# Reshaping a nanobody interface with a bacterial HNH endonuclease

The target is a bacterial HNH endonuclease, possibly one domain of it: MSLDELKLGFFYSNGAYGRTWGVRQLADIAADAETGEMVFHFKGIAGTCRRKKGHCSPDEFARWARYQVTLVENDWKRVGGDAPAEPQAD

The starting nanobody, numbered sequentially along its chain: QVQLQESGGGSVQAGGSLKLSCAASGRPISTFMVGWFRQAPGQDREFVATIFRNGMTGYADSVKGRFTISRDNAKNTGYLQMNSLKPEDTAVYYCAAKLESEGTKMSDAKYWGQGTQVTVSS

Backbone model:
């Protein structure tokens, strides 16, 4: 995704297949005091990163995030799409 | 030709407030990631705050909760609202702008204002 599409507190999936699939919440935005380099803090919500916290650059988060998702009745759904957000069996 | 012009600096008692402006010309401010830096005499320039094109904001820990960065795209102007000012906030404040396509490190910004002096007396 692009940085313009990201919002604090929202959920994003990498849209991967199988074991690498995941959902992260953009939880906080911090900055390096000397350089002003931004750091995105995130929570792993689903998939292999579940219950893990992490941080990365804004560009790294945007590259990892493929689309925004939301949880509807125990299924992760793509925001603005009809396709399921969770991986499908081949 | 992008130019940035800071204004709104001055002297204030500790606990007071100031609002800095950063008027942009030559290109819409909405195309930039905008930031504020400050430099006290004899010290390195320090990051203060930034605003992304989409309105997300980031702050240095030393100003978080006291300072608010914003912009008005219609006026082509960025702002830094500074509340609960401390003598440690005394510095020259610089507005900076860069394209997000060039990364998010504000110290690499191509466009800088001339600076405006803020003096906070105890």

All structures and outcomes here were computed rather than measured, with each effect judged by comparing the scores of predicted interfaces.

## CDR3 and the target loop around T35

Trial 1 introduced G103P/S107Y into the starting design, the initial running best. G103 grazed target D59, while S107 lay against target T35 and hydrogen-bonded to its backbone. The pair was far inferior by the score and was dropped. The complex could not be modelled reliably. Proline restricts the backbone and tyrosine needs much more room than serine, so either could have disturbed CDR3.

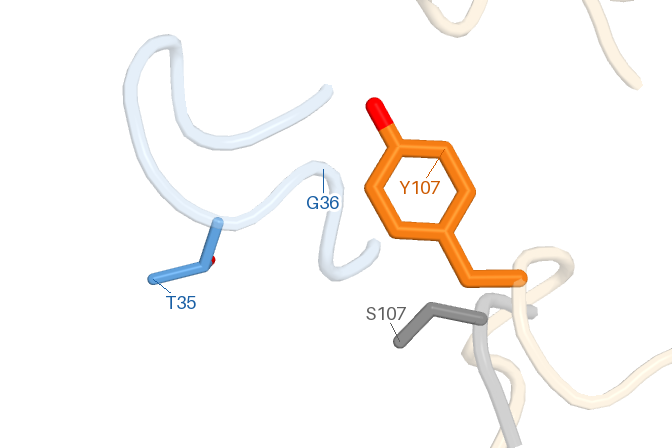
S107Y near target T35 and G36, with the old side chain gray, the new one orange and target residues blue, as in all close-ups. Here and below, any dashes link polar atoms that lie close in one sampled model; the text counts only contacts that most of the models share.

In trial 2, K105R changed a lysine resting against target T35 and E37. The score was essentially unchanged, so lysine stayed. Arginine kept both contacts and added a salt bridge to E37, but binder F52 lost target P58 and binder D44 approached the like-charged target E34. These shifts may have offset the new bridge.

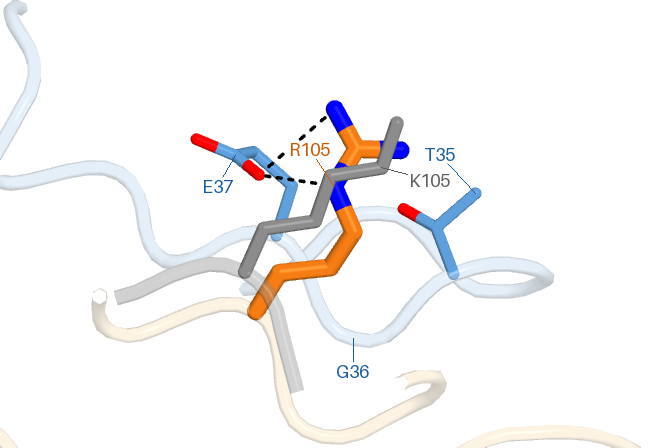
K105R beside target T35, G36 and E37.

## CDR2 and the hydrophobic patch

Trial 3 tested M56F, at a methionine nestled among target L6, K7, I29 and F40. It proved inferior to the running best, and its placement on the target was uncertain. Both side chains are hydrophobic, but a flexible methionine can probably follow this surface in a way that a rigid ring cannot.

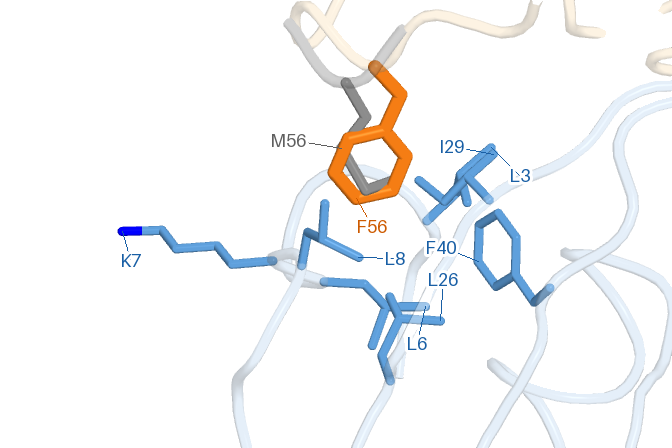
M56F among target L6, K7, I29 and F40.

F52M/R53G followed in trial 4. F52 had touched target M38, F40 and P58, and R53 had formed a salt bridge with target D4. By the score, this variant was inferior. M52 contacted target L3 and M38, and binder M106 gained a backbone bond to target T35, but G53 made no lasting contact. The missing salt bridge is a plausible cause, although neither mutation was tested alone.

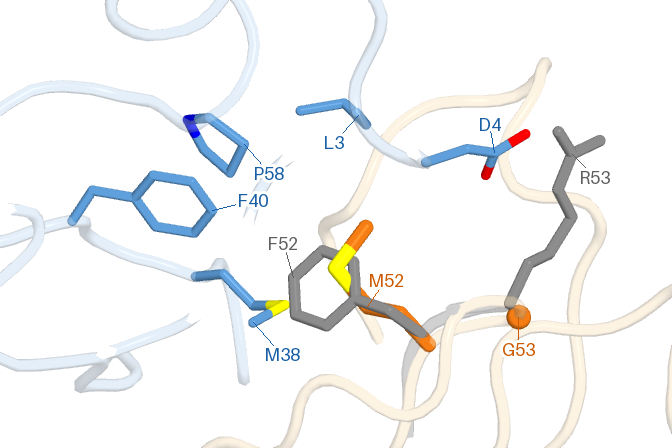
F52M/R53G with target L3, D4, M38, F40 and P58.

Trial 5 combined N54V/M56D. N54 hydrogen-bonded to the backbone of target L3 and L6 and leaned against D4, while M56 occupied the L6, K7, I29 and F40 patch. The result was far inferior by the score, with no dependable binding geometry. Valine's side chain cannot form hydrogen bonds, and aspartate brings charge to a largely nonpolar surface, so both may have contributed.

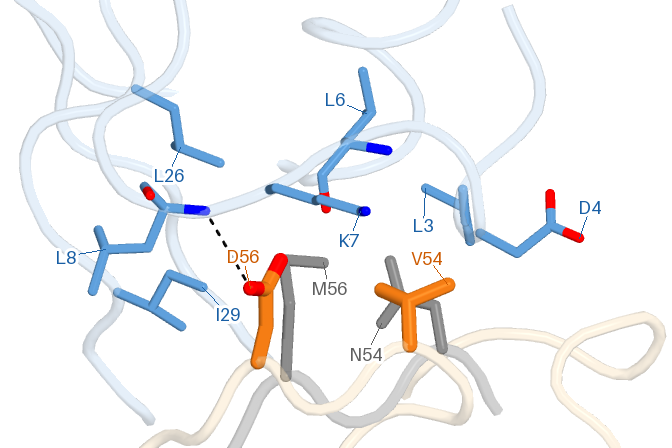
N54V/M56D near target L3, D4, L6, K7 and I29.

In trial 6, G58A added a methyl group where the binder only brushed target I29 and M38. The variant scored as superior and became the running best. A58 settled against I29, binder F47 reached M38, and binder M106 gained a backbone bond to target G36. Binder F52 and M56 both lost target F40, and F52 also lost P58. The methyl probably filled a small gap, and alanine may also have steadied the backbone.

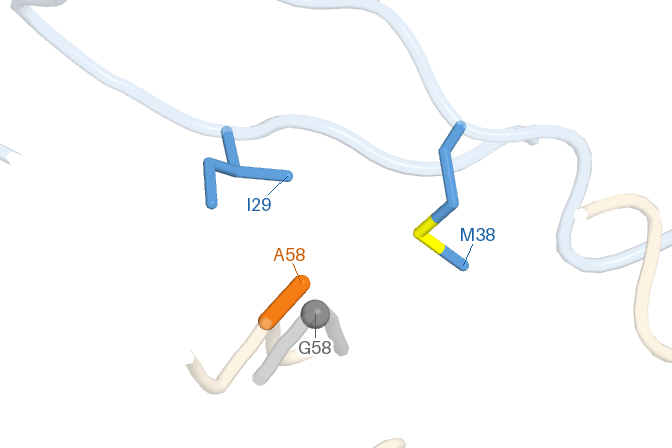
G58A next to target I29 and M38.

## CDR3 along target T35 to M38

Trial 7 made M106G/S107H on the G58A design. M106 and S107 formed backbone-to-backbone hydrogen bonds with target G36 and T35, respectively. The score was far inferior, and the model found no convincing arrangement. Such bonds depend on loop shape, which a flexible glycine or a bulkier histidine could have upset.

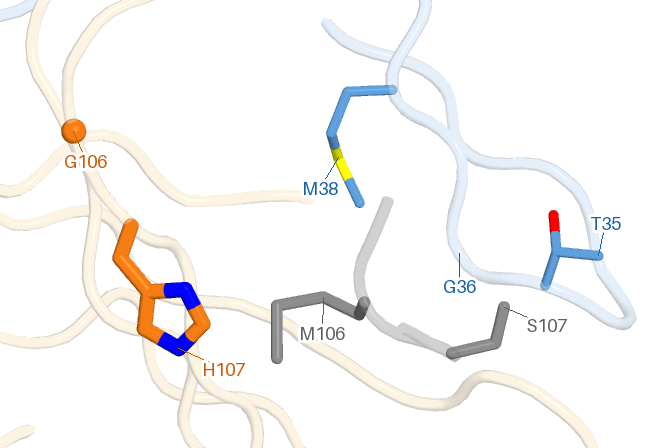
M106G/S107H laid onto the earlier design's pose, near target T35, G36 and M38.

Trial 8 paired K105H/S107H, replacing the lysine against target T35 and E37 and the serine bonded to T35. This design was inferior by the score. Both histidines hydrogen-bonded to the target loop's backbone, but position 107 lost its backbone-to-backbone bond. Binder framework residues F37 and F47 also lost target T35 and G36, respectively. The new bonds apparently did not make up for the original fit.

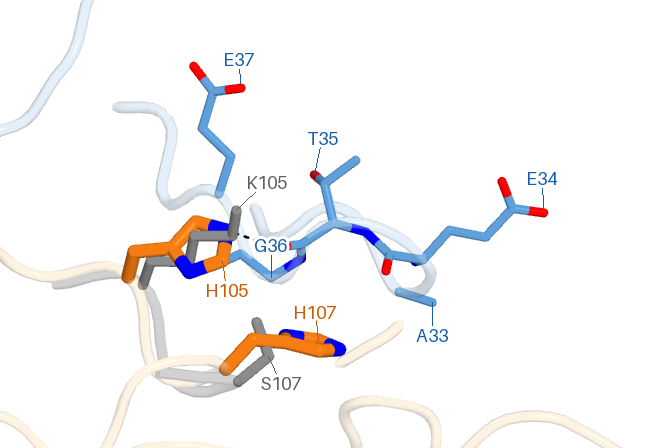
K105H/S107H along target A33 to E37.

Trial 9 examined T104L, where threonine touched target M38 and P58. Leucine gave an inferior score. It kept P58 and reached target L3 but left M38, while binder K105 lost target E37 and binder M106 lost its bond to target G36. The longer side chain seems to have pulled CDR3 away from its neighbouring contacts.

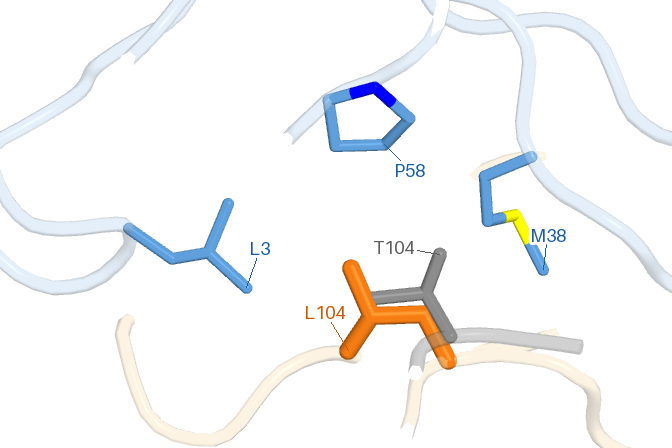
T104L with target L3, M38 and P58.

## The surface around target I29 and M38

In trial 10, M56P/A58F altered the methionine against target L6, K7 and I29 and the alanine against I29. The outcome was far inferior by the score, and no trustworthy complex emerged. Proline may have distorted CDR2, or phenylalanine may have overfilled a space suited to a methyl group.

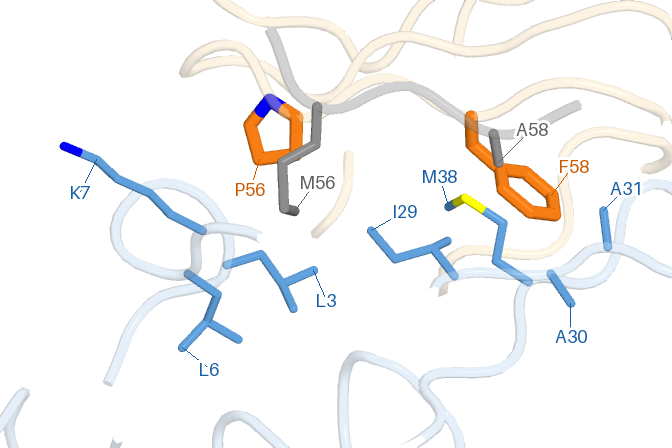
M56P/A58F near target L6, K7, I29 and M38.

Trial 11 introduced M33R/K98N. M33, in CDR1, lay against target M38, whereas K98 had no persistent target contact. The variant fell far below the running best by the score. R33 only skimmed M38, N98 made no lasting contact, and binder F52 and T104 lost target I29 and M38, respectively. Charge beside a nonpolar patch is a likely problem, though K98N could have affected CDR3 indirectly.

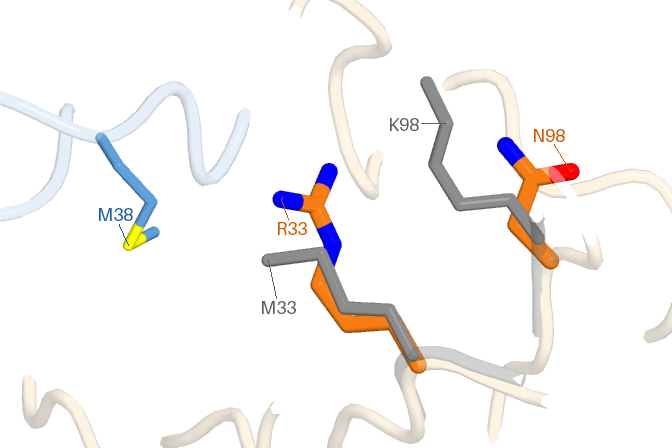
M33R/K98N with target M38.

Trial 12 tried T57V at a threonine that scarcely reached target I29. The two designs were comparable by the score, and threonine was retained. Valine made equally little contact, suggesting that swapping a hydroxyl for a methyl matters little at this peripheral position.

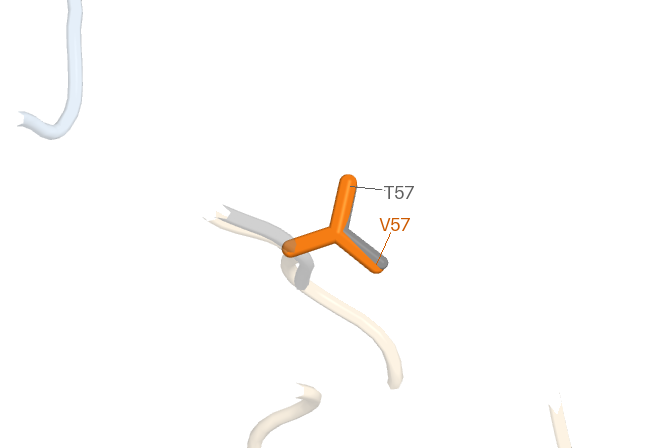
T57V, with no target residue close enough to be drawn.

## Contacts with target L3 to L6, T35 and M38

Trial 13 brought together N54V/S107G. In the running best, N54 bonded to the backbone of target L3, D4 and L6, and S107 to that of target T35. The combination was far inferior by the score and could not be placed with confidence. It removed hydrogen-bonding side chains from two separate parts of the interface, and either loss could have mattered.

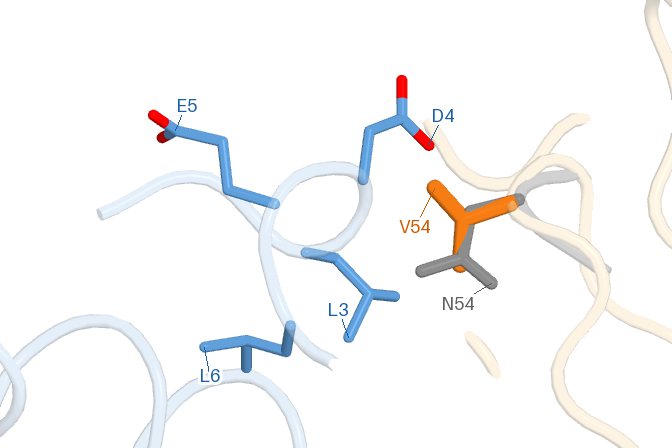
N54V laid onto the earlier design's pose, beside target L3 to L6.

Trial 14 changed only the CDR1 methionine touching target M38, with M33K. Its score was far inferior. Lysine made no stable target contact, binder F52 lost target I29, and binder M106 lost its bond to target G36. Together with the arginine variant, this suggests that positive charge here disturbs the surrounding packing.

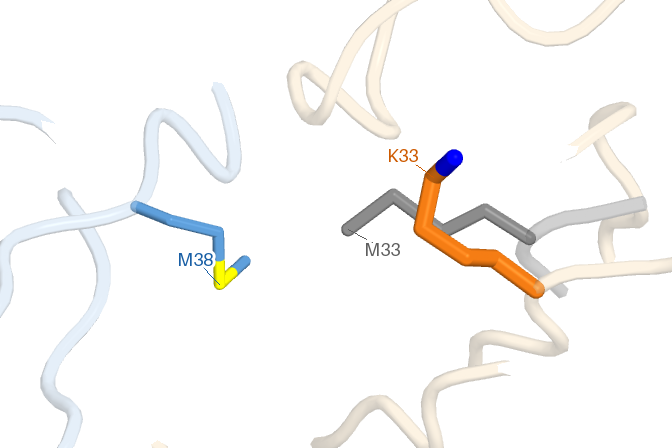
M33K near target M38.

In trial 15, N54H/M106Q replaced the asparagine bonded to target L3, D4 and L6 and the methionine whose backbone met target G36. The pair proved far inferior by the score, leaving the binding geometry unresolved. Histidine may not reproduce the hydrogen-bond geometry of asparagine's compact amide, and glutamine may support CDR3 less well than methionine.

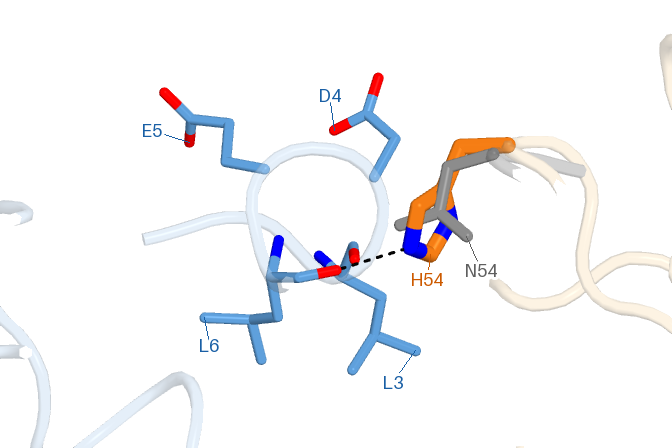
N54H beside target L3 to L6.

Trial 16 made T50S/F52L. T50 touched target M38, and F52 touched L3, I29 and M38. Superior by the score, this variant became the running best, carrying G58A with it. S50 barely reached M38, while L52 kept L3 and M38. Binder M56 regained target F40 and binder A58 met M38, although binder M33 and F47 left M38 and F47 lost its packing with target A33. Smaller side chains may have let CDR2 settle more comfortably, but the credit belongs to the pair.

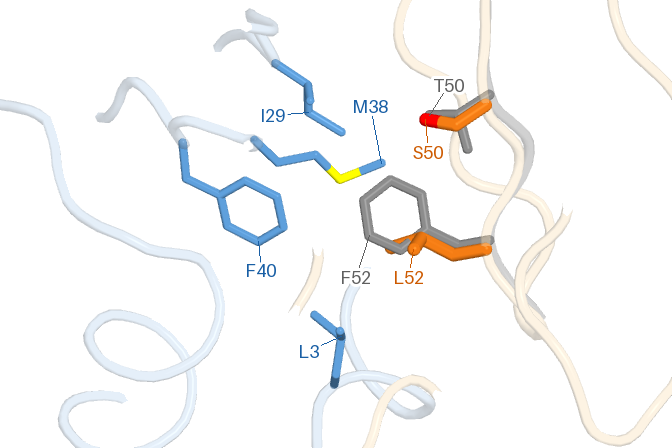
T50S/F52L among target L3, I29, M38 and F40.

## The CDR3 backbone and the CDR2 patch

Trial 17 placed M106D in the T50S/F52L/G58A design, where M106 made a backbone-to-backbone bond with target T35. The score was far inferior, and the predicted placement was unreliable. A backbone contact alone does not explain this. As the glycine and glutamine variants also hinted, methionine may help shape the loop, and aspartate could additionally be repelled by target E34 and E37.

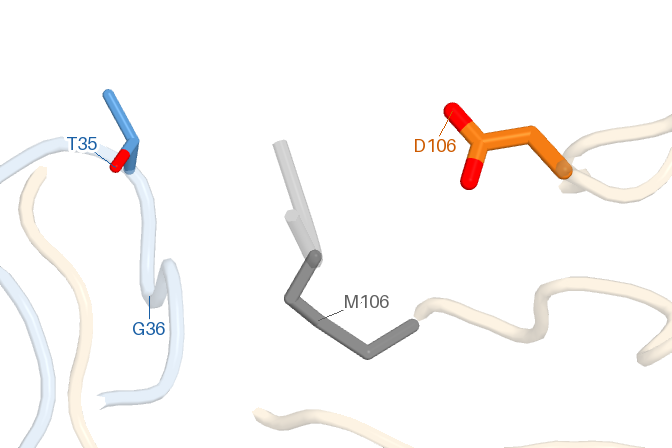
M106D laid onto the earlier design's pose, near target T35 and G36.

Trial 18 tested T104S/S107K. T104 touched target M38 and P58 and hydrogen-bonded to the M38 backbone, while S107 held target T35. By the score, the variant was far inferior. K107 preserved the T35 contacts, but S104 traded threonine's contacts for a hydrogen bond to target E37. Binder F37 also lost T35, and binder N54 lost its bond to target D4. Threonine's methyl may help seat CDR3, though the lysine could share responsibility.

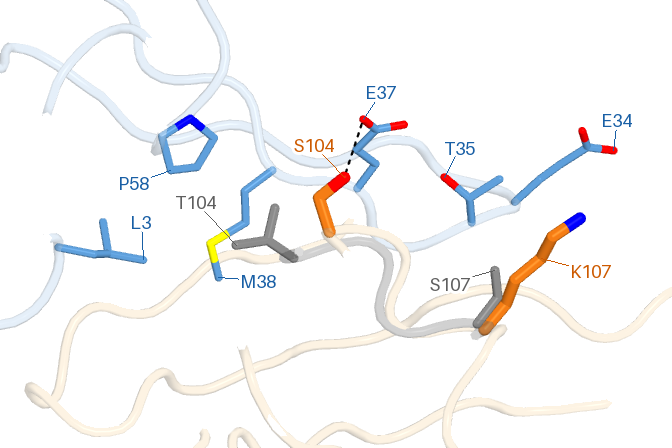
T104S/S107K with target T35, E37, M38 and P58.

In trial 19, M56W replaced the methionine contacting target L6, K7, I29 and F40. Tryptophan was far inferior by the score. It kept all four contacts and added target L26, yet binder L52 lost target L3 and binder N54 lost its contacts with target D4. As with phenylalanine, a rigid ring probably fitted poorly, here displacing its CDR2 neighbours.

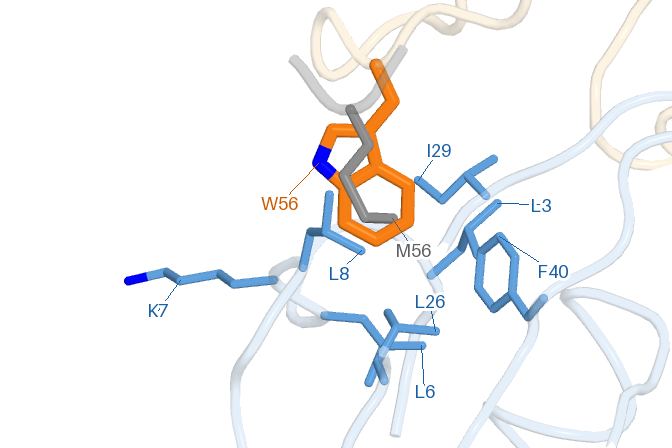
M56W among target L6, K7, L26, I29 and F40.

## What the target favors

The best design overall came from trial 16 and carried T50S/F52L/G58A. It was far superior to the start by the score, and its interface was predicted with confidence.

Its sequence was: QVQLQESGGGSVQAGGSLKLSCAASGRPISTFMVGWFRQAPGQDREFVASILRNGMTAYADSVKGRFTISRDNAKNTGYLQMNSLKPEDTAVYYCAAKLESEGTKMSDAKYWGQGTQVTVSS

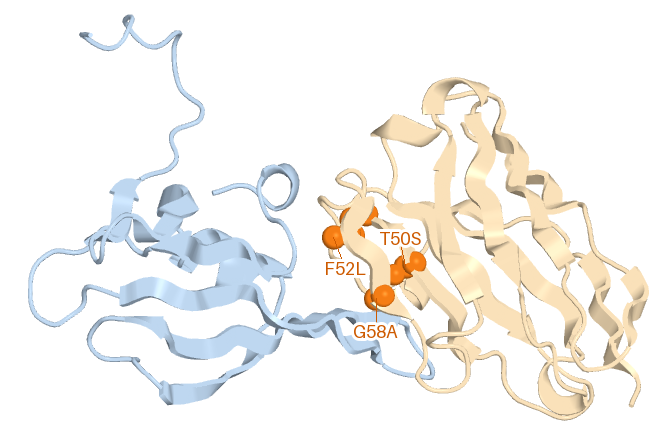
The final complex, with the target pale blue, the binder pale orange and side chains that differ from the start as orange spheres.

The predictions favor modestly sized hydrophobic side chains in CDR2: leucine at 52, together with serine at 50, over target L3 and M38, methionine at 56 against target L6, K7, I29 and F40, and alanine at 58 near M38. Beside these, binder N54 supplied an amide for the backbone of target L3, D4 and L6, and binder R53 a positive charge for D4.

In CDR3, they favor threonine at 104 against target M38 and P58, lysine or arginine at 105 near target E37, and M106 and S107 pairing their backbones with target T35. Framework F37 and F47 contacted the same target loop in the final model, though neither was mutated.

The predictions argue against aromatic rings at binder position 56, positive charge at 33, leucine at 104 and aspartate at 106. Replacing R53, N54 or S107 also went badly, but only in combinations, so that evidence is weaker. Overall, they favor small packing adjustments that preserve the backbone hydrogen bonds over larger side chains that add contacts at their neighbours' expense.